# A minibinder for an Oikopleura ADF-H domain

The target is an ADF-H domain-containing protein from Oikopleura dioica.

Target sequence: MAMSGVKVNDACIKQWEALKSKKIKACNFKLSDNMKEIIVCEDSIIASGSDSAWKTWTANLPDNECRYGIYDVEMKIDMGAGLPQGTRTKLTFVVWAPSTASIKQKMVSASSKDALKKKFDGVQVEWQLTGRDELEASDRISDLSSLPDIRTSGSGIIAFEGIQA

Starting binder sequence: QEEEEEEEEFSRRLVRYFLERFGEEFKDVDEFVEEMSEIAYLFFDEEESRERFRRLAREVYEEFMRRREEEEQ

In silico complex, binder last:
């Protein structure tokens, strides 16, 4: 439900298209200072092929401010029985709403989420995150393992963003 | 008349949305109404609508907390 009249800056849509075309691996978005617009966090843009993308991207999330994020998540799957490992990717939309963010930020972020998400055609996974404990690879692997096409693929996830399970 | 009733319904739904997700973060109704007042400009262009929203925020908060107390009995 998109309850606020927040505007989505066209640059956000350009970054989503760049994610889908594999030009970027991830980036973040934030509310403008007056909270009437969602804008790109330019310093958060991570090029495809970057080493340690997950570590870099999570380091860009502030402890006390909300963000939205897009991330092309990659995981390696044990296919079993001597088969080569499989690779799966998921176009992921993230709402970062840490418990230490102001109540105003959290409220406006929550009510503005759908305005942004509806611009992003093809989101496969959505995460709502409130603390750095949820950014641990083990937590993200647990969440991803419940997806139907992952749960039924081989013996499970063996690596998340290059981080061993 | 229909427009006013539709806006009132929207305002009540919006206040409940925030209470259901964030009600525990407020110590009392005054703190909640203050925060609703600070964000009213994002949802309503007219000051008359913002004042109505502010008034409904108090009313809905008190109703919401009363019902939760009754459910805990």

All structures and binding effects described here are computed predictions, not measurements.

## The second helix and the target's loops

The first mutant carries M36W and Y41F, both in the binder's second helix. In the parent, the starting design, M36 rests on target M107, while Y41 lies against target K36 and hydrogen-bonds to the backbone of target N34. If both replacements are made, predicted binding falls sharply. W36 and F41 keep the packing partners, but the hydrogen bond disappears. The missing hydroxyl or the bulk of tryptophan may outweigh gains elsewhere, including a salt bridge from binder E38 to target K104.

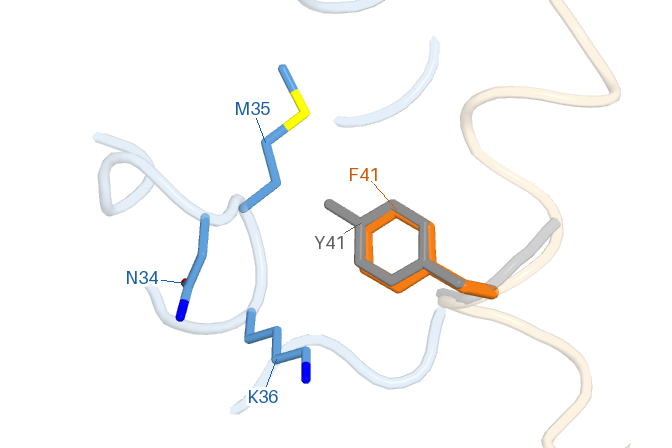
Y41F beside target N34, M35 and K36, with the old side chain gray, the new one orange and target residues blue. Dashes in these pictures mark polar contacts in a single prediction; only those that persist from model to model count as bonds in the text.

The next mutant combines Y17F, F43Y and R54V. Y17, in the first helix, touches target M3 and S111 and hydrogen-bonds to the A110 backbone; F43, in the second, touches target M3 and S4; R54, in the third, has no lasting contact. Next to the parent, this mutant is predicted to bind about equally well and is not kept. Y43 gains a hydrogen bond to target S111, perhaps offsetting the loss of Y17's bond and of the salt bridge between binder E25 and target K106.

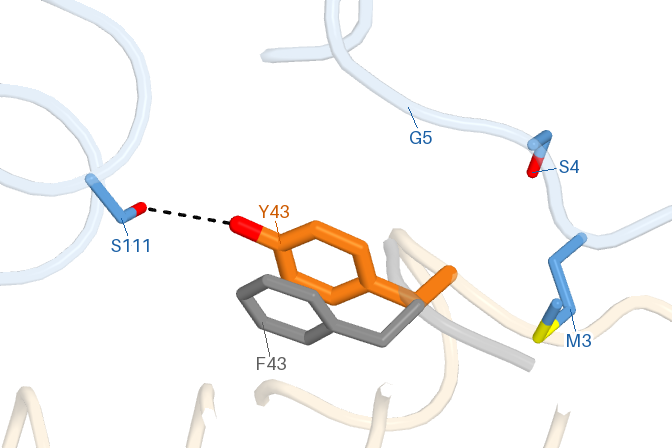
F43Y with target M3, S4, G5 and S111.

F18R, E25D and F43A alter both contacting helices. F18 lies against target M107 and S111, E25 meets target I103 and K106, and F43 covers target M3 and S4. Predicted binding after these replacements is reduced. The binder docks differently: R18 hydrogen-bonds to the backbone of target S111, D25 loses steady contact, and A43 moves to target K106 and M107. Removing two aromatic rings probably undermines the original fit.

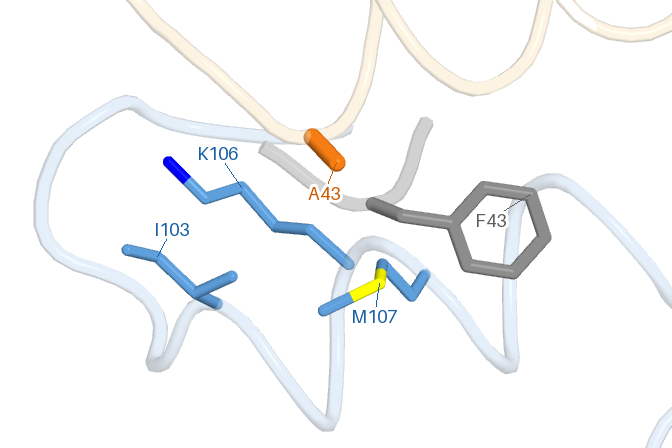
F43A near target I103, K106 and M107, with the old binder laid onto the new pose.

Another mutant joins F18I, E35D and F43M. Besides the same two rings, on target M107 and S111 and on target M3 and S4, it changes a second-helix glutamate that touches target I103. Against the target, this makes for a far worse binder in the prediction. No reliable bound arrangement emerges, so contacts cannot explain the loss, though hydrophobic character alone may not substitute for a flat ring.

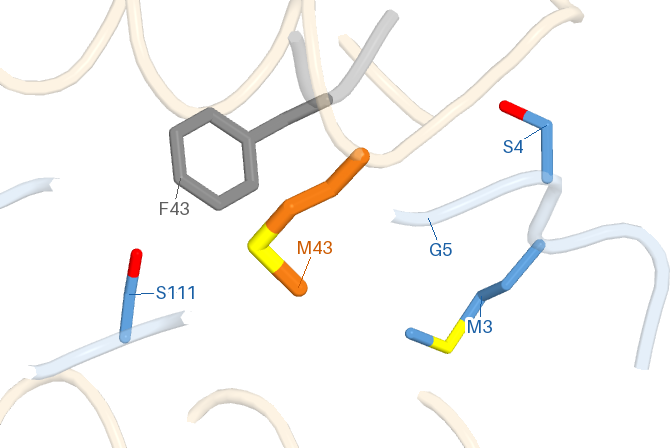
F43M with target M3, S4, G5 and S111.

## The aromatic face of the first helix

F18L, R21L and E25A run along the first helix. F18 contacts target M107 and S111, R21 has no steady partner, and E25 touches target I103 while pairing with K106. Together they likely make a much looser binder than the parent. The binder shifts, L18 retains only target M107, L21 grazes target A110, and A25 keeps target I103 without the salt bridge. Reduced packing and the lost charge pair are both plausible causes.

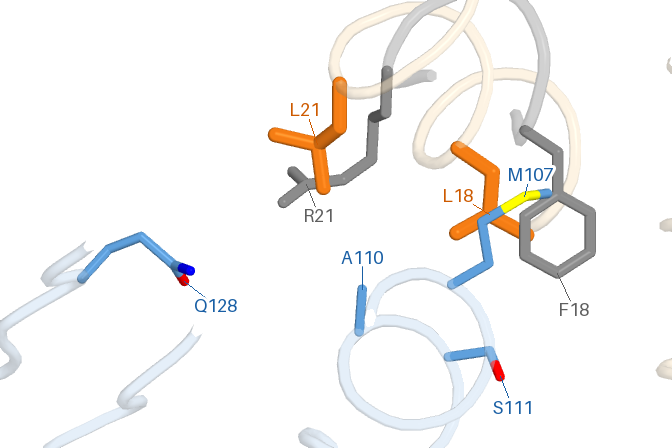
F18L and R21L with target M107, A110, S111 and Q128.

R21L is next paired with F22L. Whereas R21 makes no lasting contact, F22 spans target I103, K106, M107 and A110. If both become leucine, binding is expected to drop steeply. L21 now rests on target A110, but L22 reaches only target K106 and M107. Two leucines apparently cannot replace one ring fitted across successive turns of the target helix, although losing the arginine may also matter.

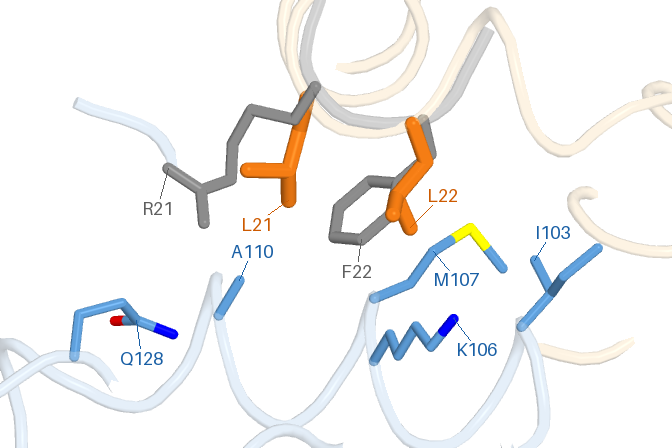
F22L and R21L with target I103, K106, M107 and A110.

The following mutant has L14D, F22Y and F43Y. L14 touches target M3, F22 occupies its patch between target I103 and A110, and F43 meets target M3 and S4. Compared with the parent, it is predicted to bind far worse. The model finds no dependable placement. Burying aspartate beside methionine could be costly, as could a hydroxyl at binder position 22, but the effects cannot be separated.

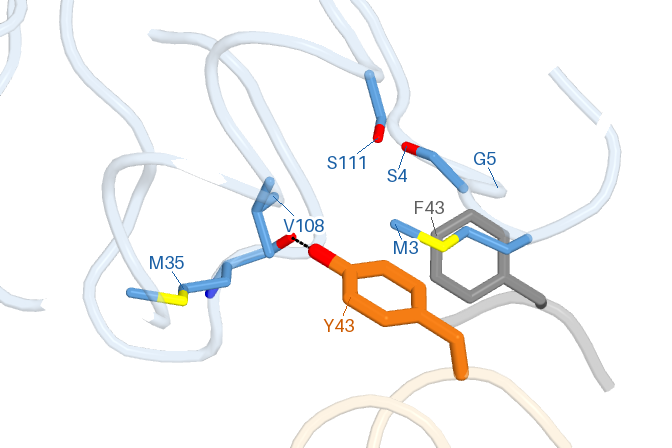
F43Y among target M3, S4, G5, M35, V108 and S111.

F10Y, M36I and R54V place one replacement in each helix. F10 only brushes target M3, binder M36 rests on target M107, and R54 has no steady contact. Computed binding after these replacements is improved, and the mutant becomes the parent. Y10 hydrogen-bonds to the backbone of target M3, I36 just grazes target M107, and V54 remains without a partner. The new bond may secure the target's N-terminal segment, though no mutant tests F10Y alone.

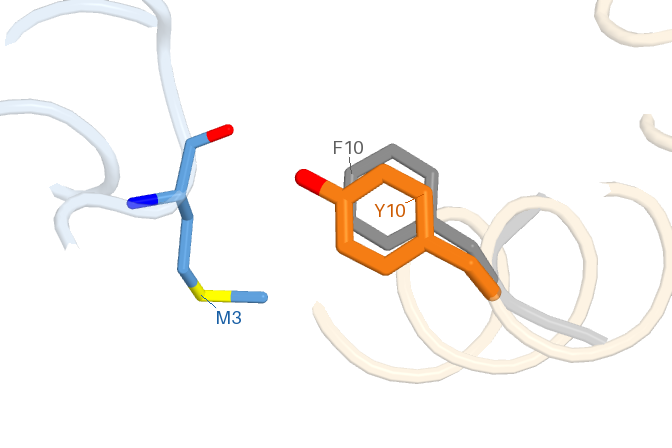
F10Y beside target M3.

On this parent, F18D, F22W and I39F change residues facing the target helix. F18 touches target M107 and S111, F22 spans target I103 to A110, and I39, in the second helix, meets target K104 and V108. The combination makes for a much poorer predicted binder. No trustworthy complex is obtained. A charge against methionine and two enlarged side chains could each disrupt close packing.

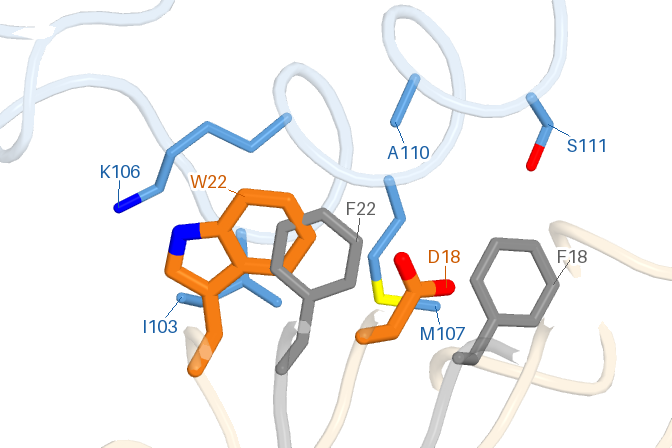
F22W and F18D with target I103, K106, M107, A110 and S111.

## Around the target's lysines

F18L returns with E38K and L42H. F18 lies on target M107 and S111, and E38 skims target K104. L42 nestles against target M35, K36 and V108, its backbone hydrogen-bonded to that of target G5. These replacements likely loosen binding greatly. L18 keeps only target M107, K38 remains near target K104, and H42 contacts target M35, K104 and the N34 backbone. Binder Y10 also loses its hydrogen bond. Poorer nonpolar packing and repulsion between lysines may both contribute.

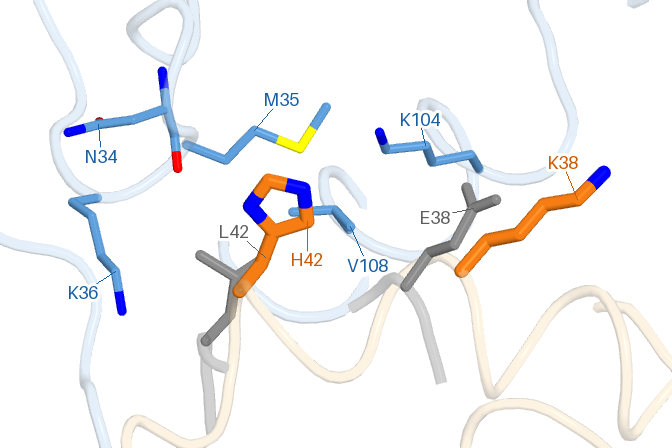
L42H and E38K with target N34, M35, K36, K104 and V108.

E25A and E35K replace two glutamates that touch target I103, of which E25 also pairs with target K106. If the binder takes both, predicted binding goes down. A25 and K35 still reach target I103, but the salt bridge is gone. The cost is plausibly electrostatic, since the binder becomes less negative beside target K104 and K106.

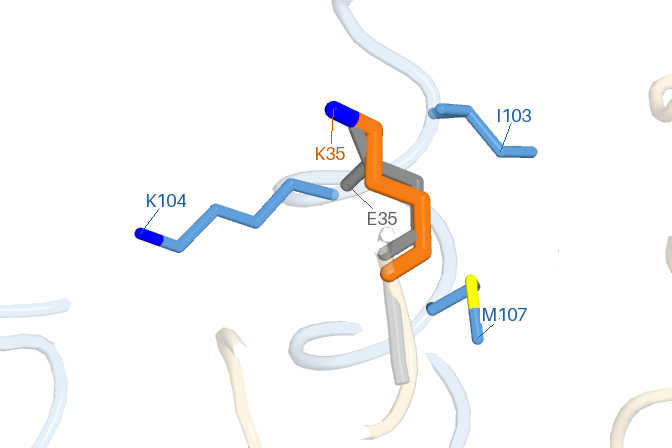
E35K with target I103, K104 and M107.

E35I, E38Y and Y41Q follow the second helix, where E35 touches target I103, E38 skims target K104, and Y41 engages target N34 and K36. Beside the parent, this mutant binds far worse in the model. The binder shifts, putting I35 on target K104 and M107 and Y38 on target M35 and K104, while Q41 scarcely reaches target K36. Binder positions 10, 17 and 41 all lose hydrogen bonds to the target backbone, which the added packing seems unable to repay.

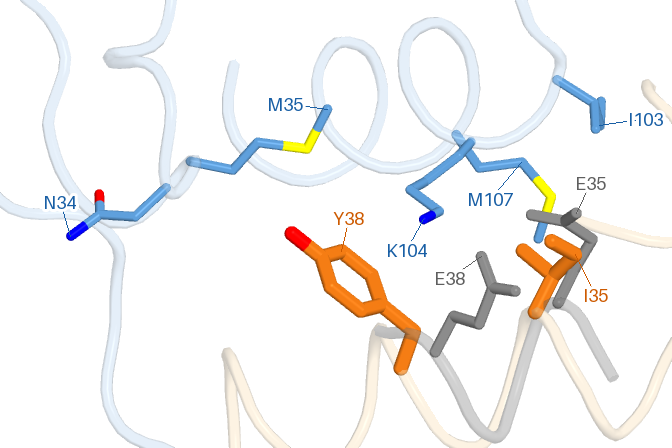
E35I and E38Y with target N34, M35, I103, K104 and M107.

## Between the target's N-terminus and S111

Y17F and F43Y now appear on their own. In the parent, Y17 contacts target M3, A110 and S111 and hydrogen-bonds to the A110 backbone, while F43 touches target M3, S4 and S111. Predicted binding after this exchange is improved, and both replacements pass into the new parent. F17 stays on target A110 and S111, Y43 adds a hydrogen bond to target S111, and binder E35 gains contact with target K104 and M107.

The earlier mutant containing this pair made no clear difference, but it lacked Y10 and I36. There Y43 gave up target M3 and S4, whereas here it keeps them, suggesting that the pair's value depends on the surrounding residues.

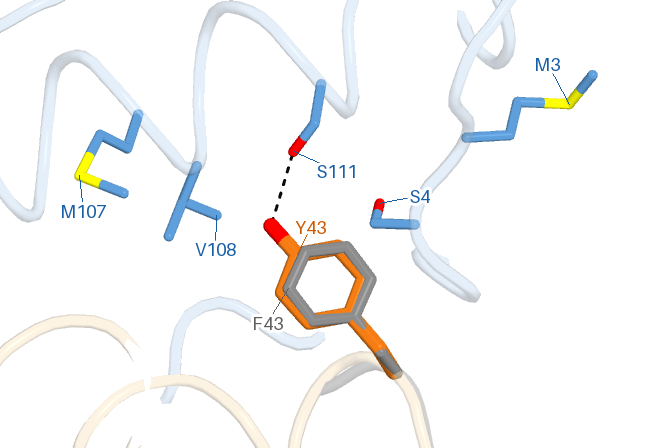
F43Y with target M3, S4, M107, V108 and S111.

L14S, E38D and Y43V each shorten a side chain. L14 now lightly touches target S111, E38 forms a salt bridge with target K104, and Y43 engages target M3, S4 and S111. Against the target, they make for a far weaker predicted binder. Its position is too uncertain to assign contacts, but valine offers neither the ring nor the hydroxyl of Y43, and aspartate may reach the lysine less easily.

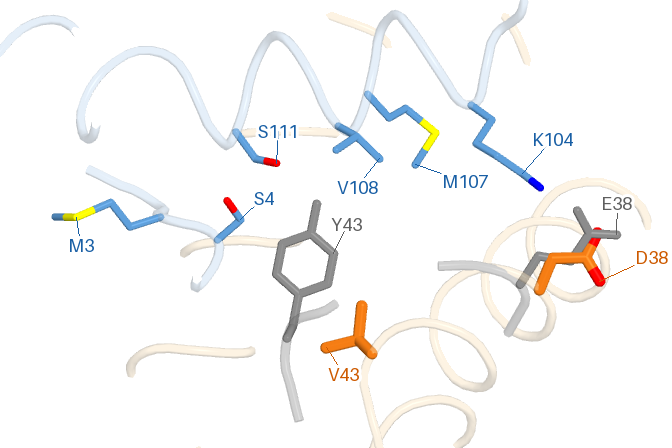
Y43V and E38D laid onto the parent's pose, near target M3, S4, K104 and S111.

## The flanks of the target helix

L14N, E25K and L42A affect separate patches. L14 brushes target S111, E25 meets target I103 and K106, and L42 sits against target M35, K36 and V108. The result is likely a much looser binder than the parent. No convincing docking is found. Reversing a charge beside target K106 and removing most of the L42 side chain are both reasonable suspects.

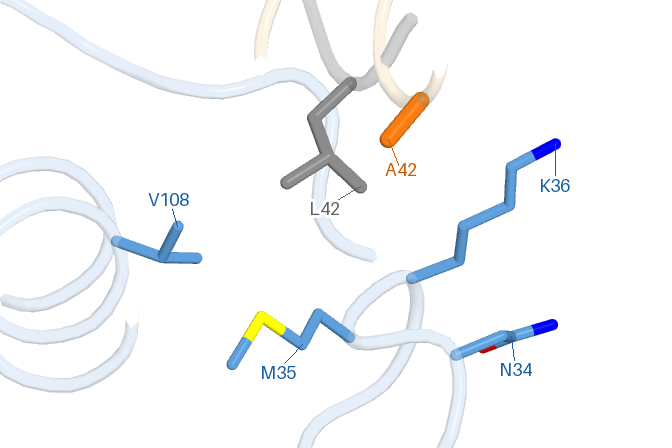
L42A laid onto the parent's pose, with target N34, M35, K36 and V108.

F22T and E35V introduce beta-branched residues. F22 covers target I103, K106, M107 and A110, and E35 lies along target I103, K104 and M107. If both are applied, computed binding falls a long way. T22 keeps only target I103 and M107, and V35 only target K104 and M107. These shorter side chains probably cover the surface less well, and both are less suited to helices.

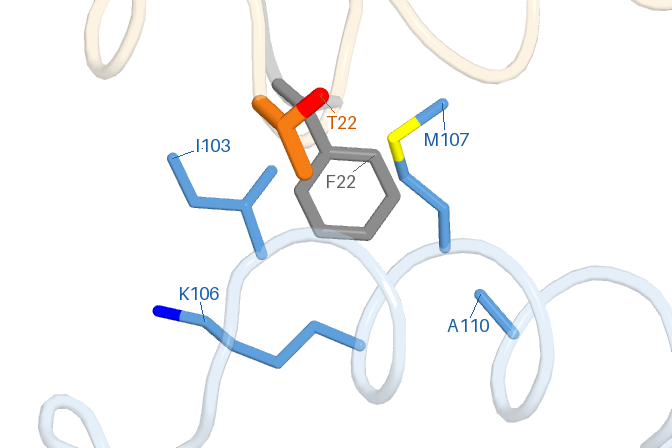
F22T with target I103, K106, M107 and A110.

F26L and L42R come next. F26, in the loop after the first helix, touches target I103 and M107, while L42 contacts target M35, K36 and V108. Relative to the parent, this mutant is expected to bind far worse. Its bound geometry is unresolved. Arginine may be unwelcome in a largely nonpolar site bordered by lysine, and leucine may not fill the space left by F26.

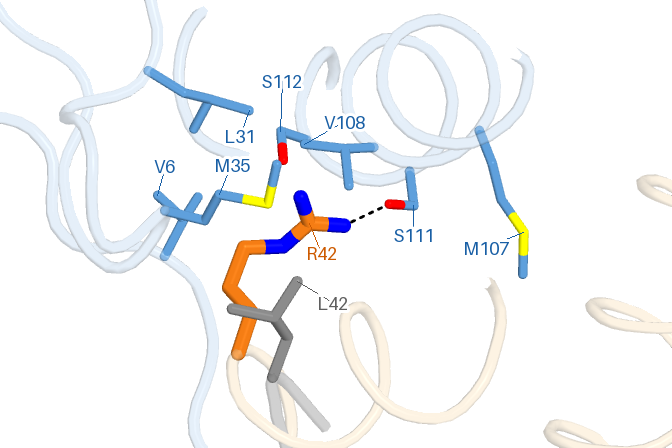
L42R among target V6, L31, M35, M107, V108, S111 and S112.

A further mutant combines R13E, F18Y and Y41F. R13 has no steady partner, F18 rests on target M107 and S111, and Y41 touches target K36 while bonding to the N34 backbone. Modelled binding after these replacements is reduced. Y18 keeps its packing and adds a hydrogen bond to target S111, but F41 retains only target K36. Binder Y10 loses its hydrogen bond and binder E25 its salt bridge, so the new bond may come at the expense of established ones.

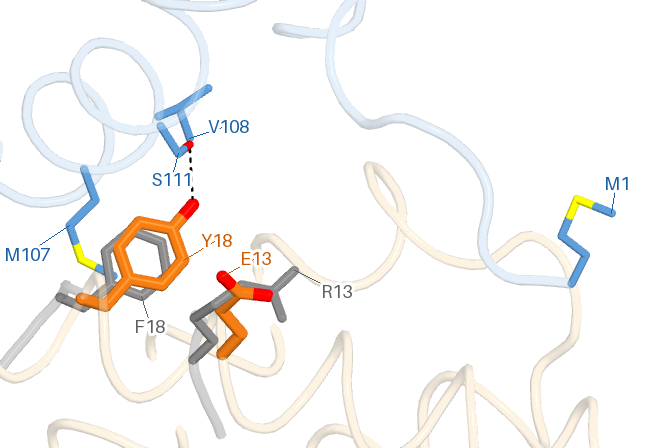
F18Y and R13E with target M1, M107, V108 and S111.

## What the target asks of a binder

The best design carries F10Y, Y17F, M36I, F43Y and R54V, and is predicted to bind far better than the starting design, with a confidently modelled interface.

Final binder sequence: QEEEEEEEEYSRRLVRFFLERFGEEFKDVDEFVEEISEIAYLYFDEEESRERFVRLAREVYEEFMRRREEEEQ

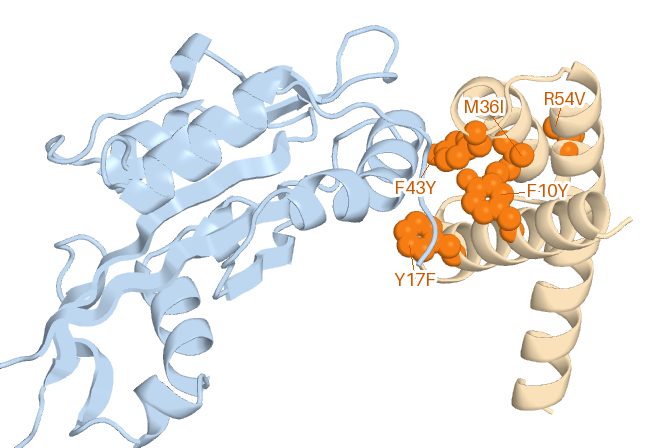
The final complex, with the target pale blue, the binder pale orange and side chains that differ from the start as orange spheres.

The predictions favor a nonpolar, largely aromatic surface over the target's helical stretch from I103 to S111. Binder F17, F18, F22 and F26 supply the rings, while I39 and L42 provide aliphatic packing around target V108. Around this core they favor tyrosines with hydrogen-bond partners: Y10 for the backbone of target M3, Y41 for that of target N34, and Y43 for target S111. Binder glutamates complete the fit, with E25 paired to target K106, E38 to target K104, and E35 lying alongside the target helix.

Because replacements come in groups, these individual preferences remain inferences. Still, every mutant altering binder F18, F22 or L42 fares worse. The predictions argue against shrinking these side chains or putting charge among them, placing lysines opposite the target's lysines, and trading hydrogen bonds to the target's loops for extra hydrophobic contact.